Nanobody mutations at a strand surface of PHIKZ186

The nanobody covered a patch of PHIKZ186 made mostly of beta strands, where valine and isoleucine side chains lay among small polar residues, accessible backbone and a glutamate. All structures and effects on binding described here were computed, not measured.

Target sequence: MSIETTKKFIETHNLNEKVSMSDAGVFEIPDGLFEEVVLQPAGVTAEQYAQVHEGAGQLAAAVSYVFAEKAAPYMKENESIAELGYSYNAGGATVSGIIDRSGALVTVVDTKYKSSAMTDVVESVASFFEDVNS

Starting nanobody: QVQLVESGGGSVQAGGSLRLSCAASGSGLRFNIMGWYRQAPGKQRELVAAINSGGGTNYADFVKGRFTISRDNAKNTVYLQMNSLKPEDTAVYYCKAYVSPDGSPGVFKSYWGQGTQVTVSS

This is the structural model for those sequences.
Amino acid sequence: MSIETTKKFIETHNLNEKVSMSDAGVFEIPDGLFEEVVLQPAGVTAEQYAQVHEGAGQLAAAVSYVFAEKAAPYMKENESIAELGYSYNAGGATVSGIIDRSGALVTVVDTKYKSSAMTDVVESVASFFEDVNS
Amino acid sequence: QVQLVESGGGSVQAGGSLRLSCAASGSGLRFNIMGWYRQAPGKQRELVAAINSGGGTNYADFVKGRFTISRDNAKNTVYLQMNSLKPEDTAVYYCKAYVSPDGSPGVFKSYWGQGTQVTVSS
Repeated sequence: MSIETTKKFIETHNLNEKVSMSDAGVFEIPDGLFEEVVLQPAGVTAEQYAQVHEGAGQLAAAVSYVFAEKAAPYMKENESIAELGYSYNAGGATVSGIIDRSGALVTVVDTKYKSSAMTDVVESVASFFEDVNS
Repeated sequence: QVQLVESGGGSVQAGGSLRLSCAASGSGLRFNIMGWYRQAPGKQRELVAAINSGGGTNYADFVKGRFTISRDNAKNTVYLQMNSLKPEDTAVYYCKAYVSPDGSPGVFKSYWGQGTQVTVSS
């Protein structure tokens, strides 16, 4: 139920097409994604970034969701990989995440970008991993 | 290869403080995420805190407000300042690092330290 806001955000910004998992296991996040999705719609410069905390939190949650969704099939096909991670820059801050083969997601973000959306994502993504170890 | 060396553990009275350090070494390292886990007798290893290269953090609910994780990127060292210690904090504390040692983007290899004992007496 509460994950629906994140799913709508993913659809609105076409994130499934913009971010991808490479054959090498790299989660590719295009340069400028934060600027495109958060800053430009808010009408702010990078110097004013601290004023758009809601959008930053929404993007971090959305990226983490898509990451987990794409990581699961990659780990199913690559049984030796115990953990995958991602990282990107958000206007001078770094957003990171790590997931294991059980779907236990740990996100590492500045406290000011933490959100209930991220909590909902962390609690939801294990379902993608139900068949990863079968 | 990556080597993690913890220090700063020991015995302290309840209400006391300790500062743990974990120095990482190895050639060509890029440390994306470092953190601390702990394992009490008879329990599974659990996350205490993690920090990324930009200073973002994750704290387990049980330690919020009492512990602070920090890092010195120039030294590849992470610290855990532990205040208001309780007997329930007694455990072996392990440093963990997630590293891209071969330049492979996005696929981290993880490494554990050998652990440092923290004992909190009533």

Numbering is sequential along each chain, not by an antibody scheme. At the start, the binder's CDR2 loop lay against target T94, S96 and the strand around V108, while CDR3 reached target E83, G85 and I98. Each candidate was made from the best design so far, the incumbent, and compared with it.

1. The first candidate combined N to S at position 52, T to L at 57, Y to R at 98 and F to D at 108. Predicted binding was greatly reduced. Binder N52 had hydrogen-bonded to target S96 and the backbone of T94 and V108, while the rings of binder Y98 and F108 had rested on target I98. No reliable pose emerged. Placing charges against that isoleucine may have contributed.

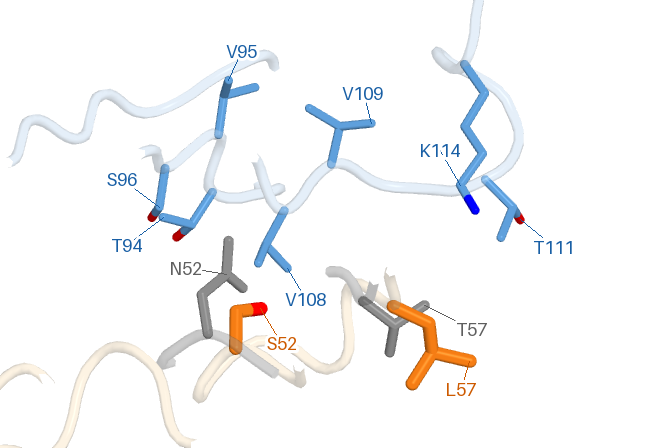
N to S at position 52 and T to L at 57, with old side chains gray, new ones orange and target residues, including T94, S96 and V109, blue. Dashes in these pictures mark polar contacts in a single prediction; only those that persist from model to model count as bonds in the text.

2. I to L at position 51 with N to K at 52 was expected to hurt badly. Binder I51 had only grazed target V108, so the likelier cause was replacing the compact, hydrogen-bonding amide of N52 with a long, charged lysine. The complex was too uncertain to check this.

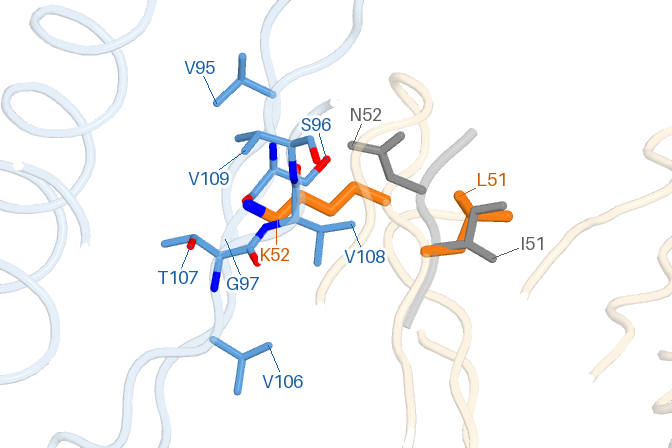
N to K at position 52 and I to L at 51, overlaid on the earlier pose near target S96 and V108.

3. Next came I to P at position 33, A to Y at 50, N to V at 52 and F to Y at 108. This candidate was expected to be a much weaker binder. Binder I33 had packed against target S96, I98 and V108, but the new contacts could not be established. Proline may have distorted CDR1, and valine lacks asparagine's side-chain hydrogen bonds.

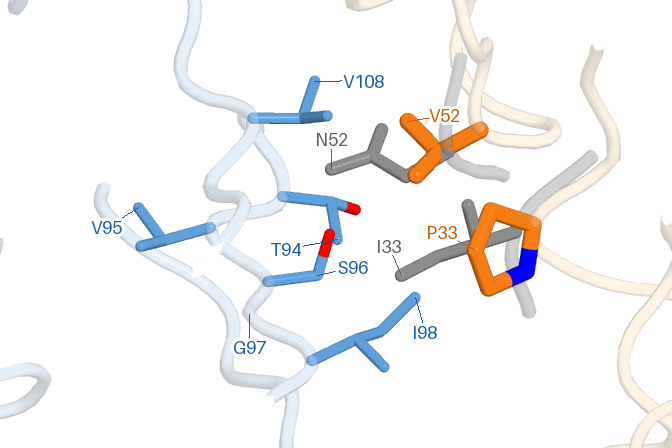
N to V at position 52 and I to P at 33, with target T94, S96, I98 and V108.

4. G to I at position 56, Y to L at 98, V to F at 107 and S to Y at 110 were together predicted to impair binding severely. Binder G56 had lightly touched target V108 through D110, and binder S110 had hydrogen-bonded to target E83. Larger side chains might have crowded these sites, though no dependable pose showed it.

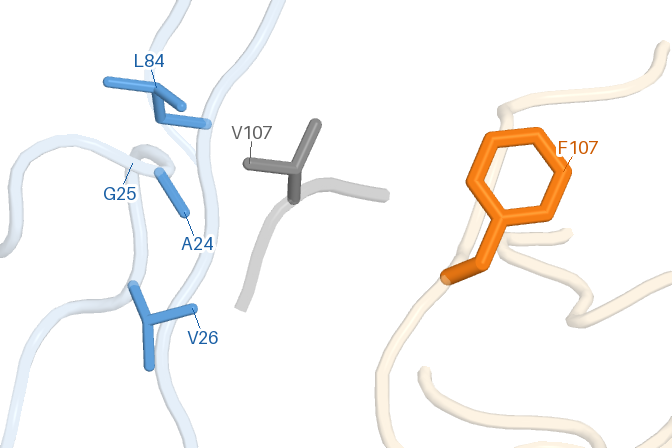
V to F at position 107, overlaid on the earlier pose near target A24, G25 and V26.

5. N to Y at position 52 with S to R at 53 was predicted to be very harmful. Binder S53 had only brushed target T94, whereas N52 had nestled among target T94, S96 and V108. The candidate could not be placed confidently, perhaps because tyrosine was too large for that niche.

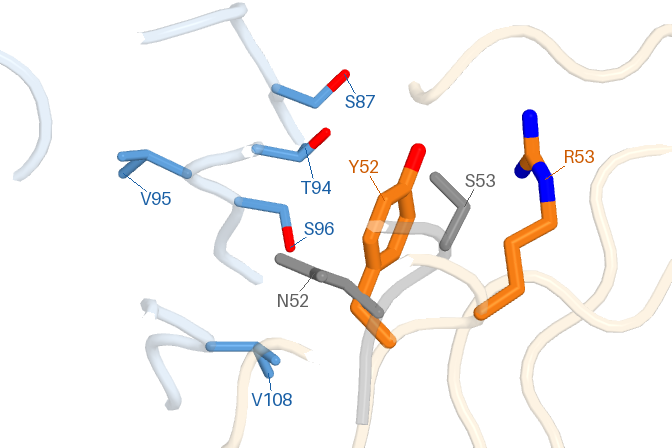
N to Y at position 52 and S to R at 53, with target T94, S96 and V108.

6. Y to K at position 98, made alone, was expected to hurt. The tyrosine had packed against target E83 and I98, and the lysine left the pose uncertain. A positive charge near the glutamate was apparently no substitute for the ring's broad surface.

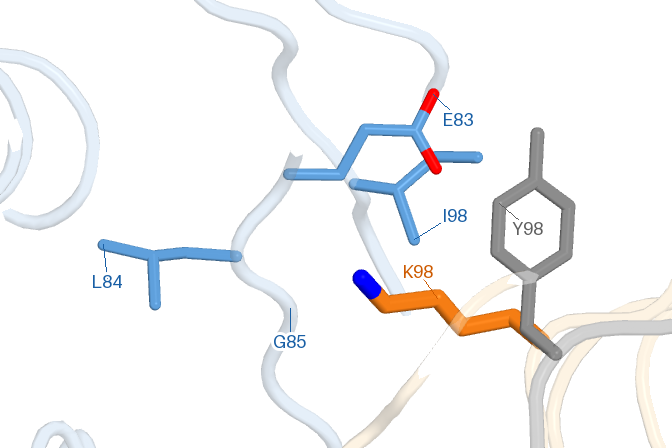
Y to K at position 98, with target E83, G85 and I98.

7. With T to A at position 57 and Y to I at 98, predicted binding was reduced. Binder T57 had hydrogen-bonded to target V109 and K114 through its backbone, which alanine retains. Suspicion therefore fell more on the lost tyrosine, although there was no trustworthy pose to inspect.

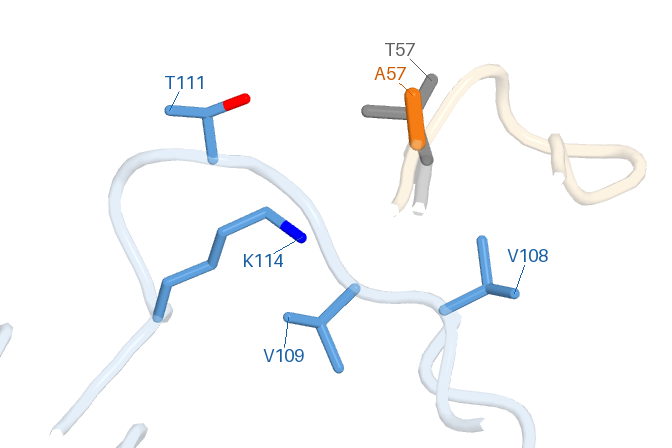
T to A at position 57, with target V108, V109 and K114.

8. L to F at position 29 was predicted to improve binding, and this candidate became the incumbent. Neither side chain at this CDR1 position made steady contact with the target, so the contacts did not explain the gain.

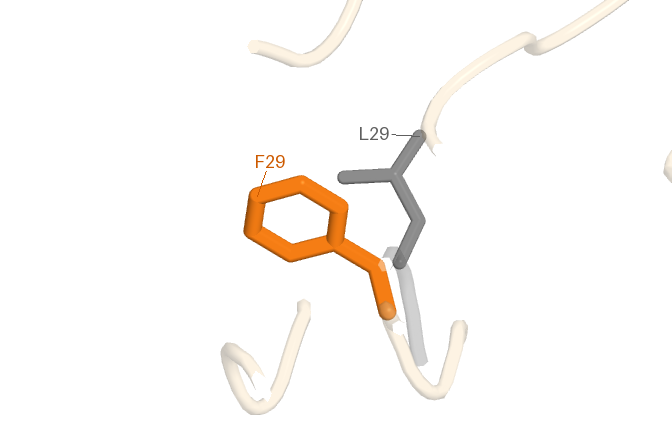
L to F at position 29, with no target residue near enough to draw.

9. Y to G at position 98 was predicted to be harmful. Glycine kept none of the ring's packing on target E83 and I98. Elsewhere, binder I33 gained contact with target G97, and binder N58 lost its packing on target V106. As with lysine, the result suggested that the ring supplied useful contact area.

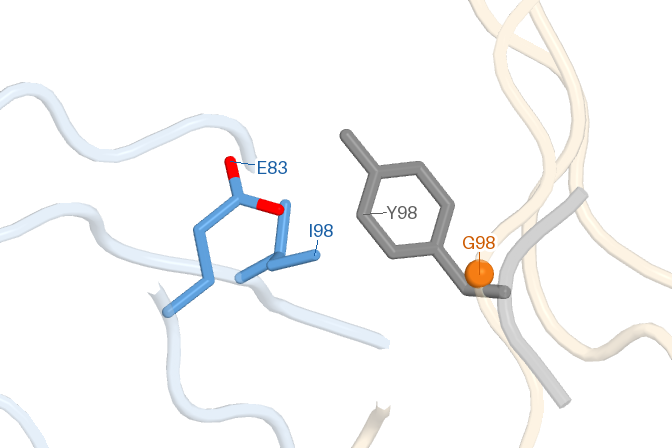
Y to G at position 98, with target E83 and I98.

10. V to I at position 107 with F to W at 108 was expected to help, and both mutations were carried forward. Binder residue 107 switched from target G25 to I81. The incumbent's F108 had packed only on target G85, whereas tryptophan spanned G85, Y86 and I98. Glycine leaves a strand's backbone uncovered, which plausibly suited a wider ring, though the two mutations were not separated here.

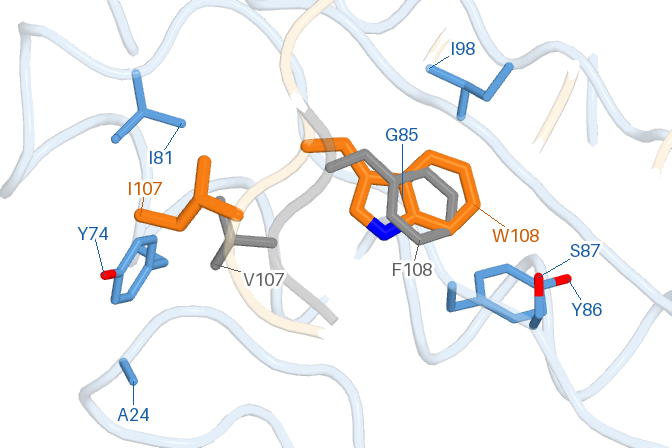
F to W at position 108 and V to I at 107, with target I81, G85, Y86 and I98.

11. After N to T at position 52, G to P at 54, Y to W at 98 and P to K at 105, predicted binding was sharply reduced. Binder G54 and P105 had made only glancing contacts, and no credible pose remained. Losing the hydrogen bonds of binder N52 was a possible cause, as was forcing proline into CDR2.

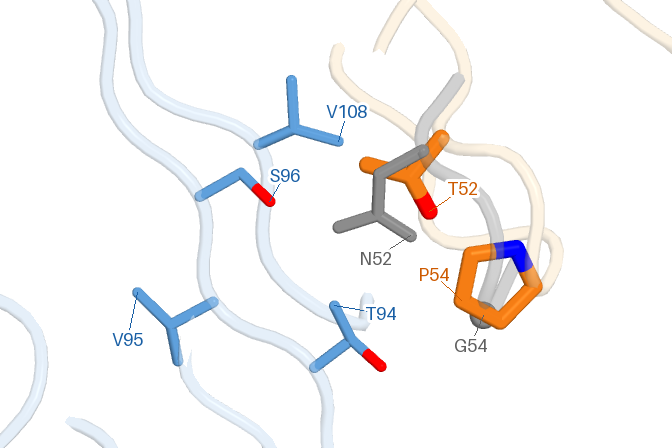
N to T at position 52 and G to P at 54, with target T94, S96 and V108.

12. N to I at position 58 with G to L at 106 was predicted to impair binding greatly. Binder N58 had packed on target V106 and V108 and hydrogen-bonded to the backbone of T107. Isoleucine, whose side chain cannot form that bond, only skimmed the strand. Binder residue 106 lost a faint contact with target V26, and leucine may also have strained CDR3.

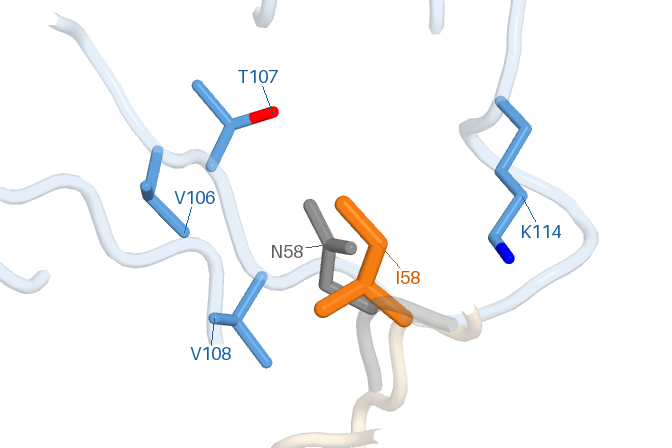
N to I at position 58, with target V106, T107 and V108.

13. This candidate carried P to R at position 101, S to G at 104, I to V at 107 and K to Y at 109. It was expected to be a stronger binder and became the incumbent. The restored valine lay against target A24, where isoleucine had reached I81. The other mutated positions had no lasting target contact before or after, leaving the gain largely unexplained.

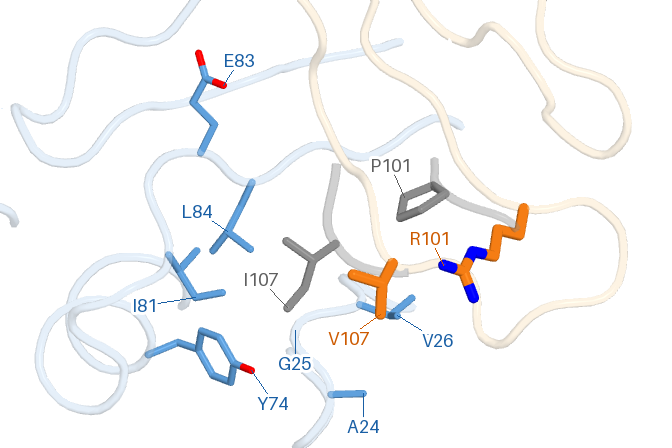
I to V at position 107 and P to R at 101, with target A24, V26 and I81.

14. S to D at position 53 left predicted binding essentially unchanged, and the incumbent stayed. Aspartate turned a light touch on target T94 into a hydrogen bond. The cost of drawing a charged group out of water may have offset it.

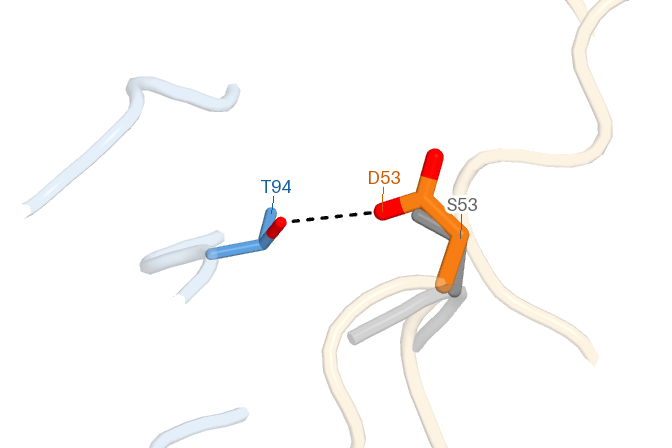
S to D at position 53, with target T94.

15. I to W at position 51, N to W at 58, K to N at 96 and W to T at 108 were expected to hurt severely. Binder residue 96 lost its salt bridge to target E83, residue 58 its hydrogen bond to target T107, and residue 108 its packing on target G85, Y86 and I98. The pose shifted, also removing the backbone hydrogen bonds of binder T57 and the packing of I33 on target V108. No single mutation could be blamed.

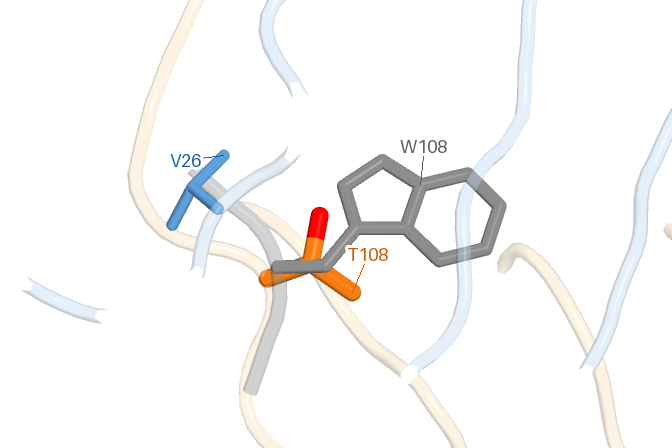
W to T at position 108 near target V26, with the old binder overlaid on the new pose.

16. W to H at position 108 was predicted to be very harmful. Tryptophan had covered target G85, Y86 and I98, but histidine scarcely reached G85. Binder Y98 gained packing on target L84 and G85 and a hydrogen bond to the G85 backbone, without making up the loss. This single mutation suggested that a smaller, more polar ring suited the patch poorly.

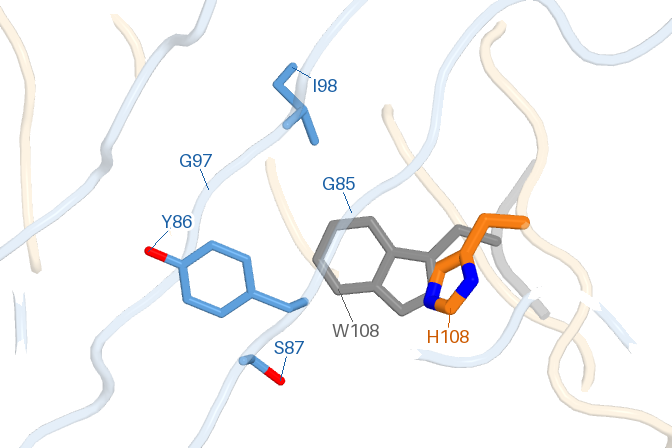
W to H at position 108, with target G85, Y86 and I98.

17. N to Y at position 58, Y to F at 98, P to R at 105 and S to G at 110 gave a candidate expected to be a far weaker binder. The mutations replaced the side chains that had hydrogen-bonded to target T107 and E83. Those losses may have mattered, but the new pose was too uncertain to interpret.

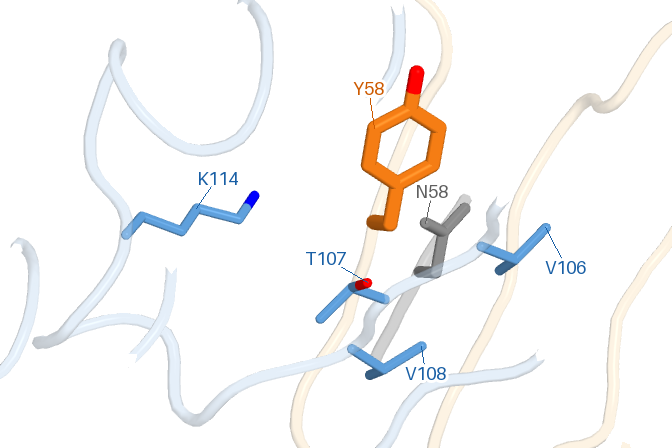
N to Y at position 58, with target V106, T107 and V108.

Candidate 13 was the best overall. It was expected to be a much stronger binder than the starting nanobody, with an interface modelled at moderate confidence. It retained L to F at position 29, P to R at 101, S to G at 104, F to W at 108 and K to Y at 109.

Final nanobody: QVQLVESGGGSVQAGGSLRLSCAASGSGFRFNIMGWYRQAPGKQRELVAAINSGGGTNYADFVKGRFTISRDNAKNTVYLQMNSLKPEDTAVYYCKAYVSRDGGPGVWYSYWGQGTQVTVSS

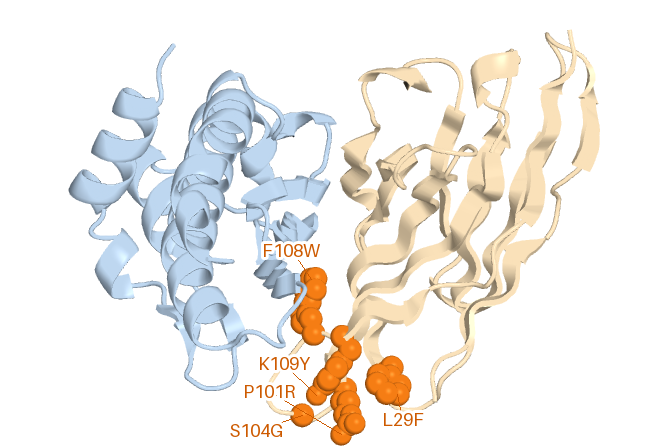
The final complex, with the target pale blue, the binder pale orange and side chains that differ from the start as orange spheres.

On this target, the predictions favored large aromatic side chains in CDR3: tryptophan at binder position 108 over target G85, Y86 and I98, and tyrosine at 98 against target I98. Single mutations supported both. Binder I33, L47 and V107 added nonpolar packing on target V108, V106 and A24, respectively. Phenylalanine was also favored at binder position 29, despite making no steady contact.

The favored designs kept short amides at binder positions 52 and 58 to hydrogen-bond with target backbone, and the backbone of binder T57 paired with target V109. They met target E83 with the positive charge of binder K96 and the small hydroxyl of S110. Every candidate that altered one of these positions had reduced predicted binding, although each carried other mutations too. The predictions argued against swapping these polar residues for bulky or nonpolar ones, and against small or charged replacements for the rings at binder positions 98 and 108.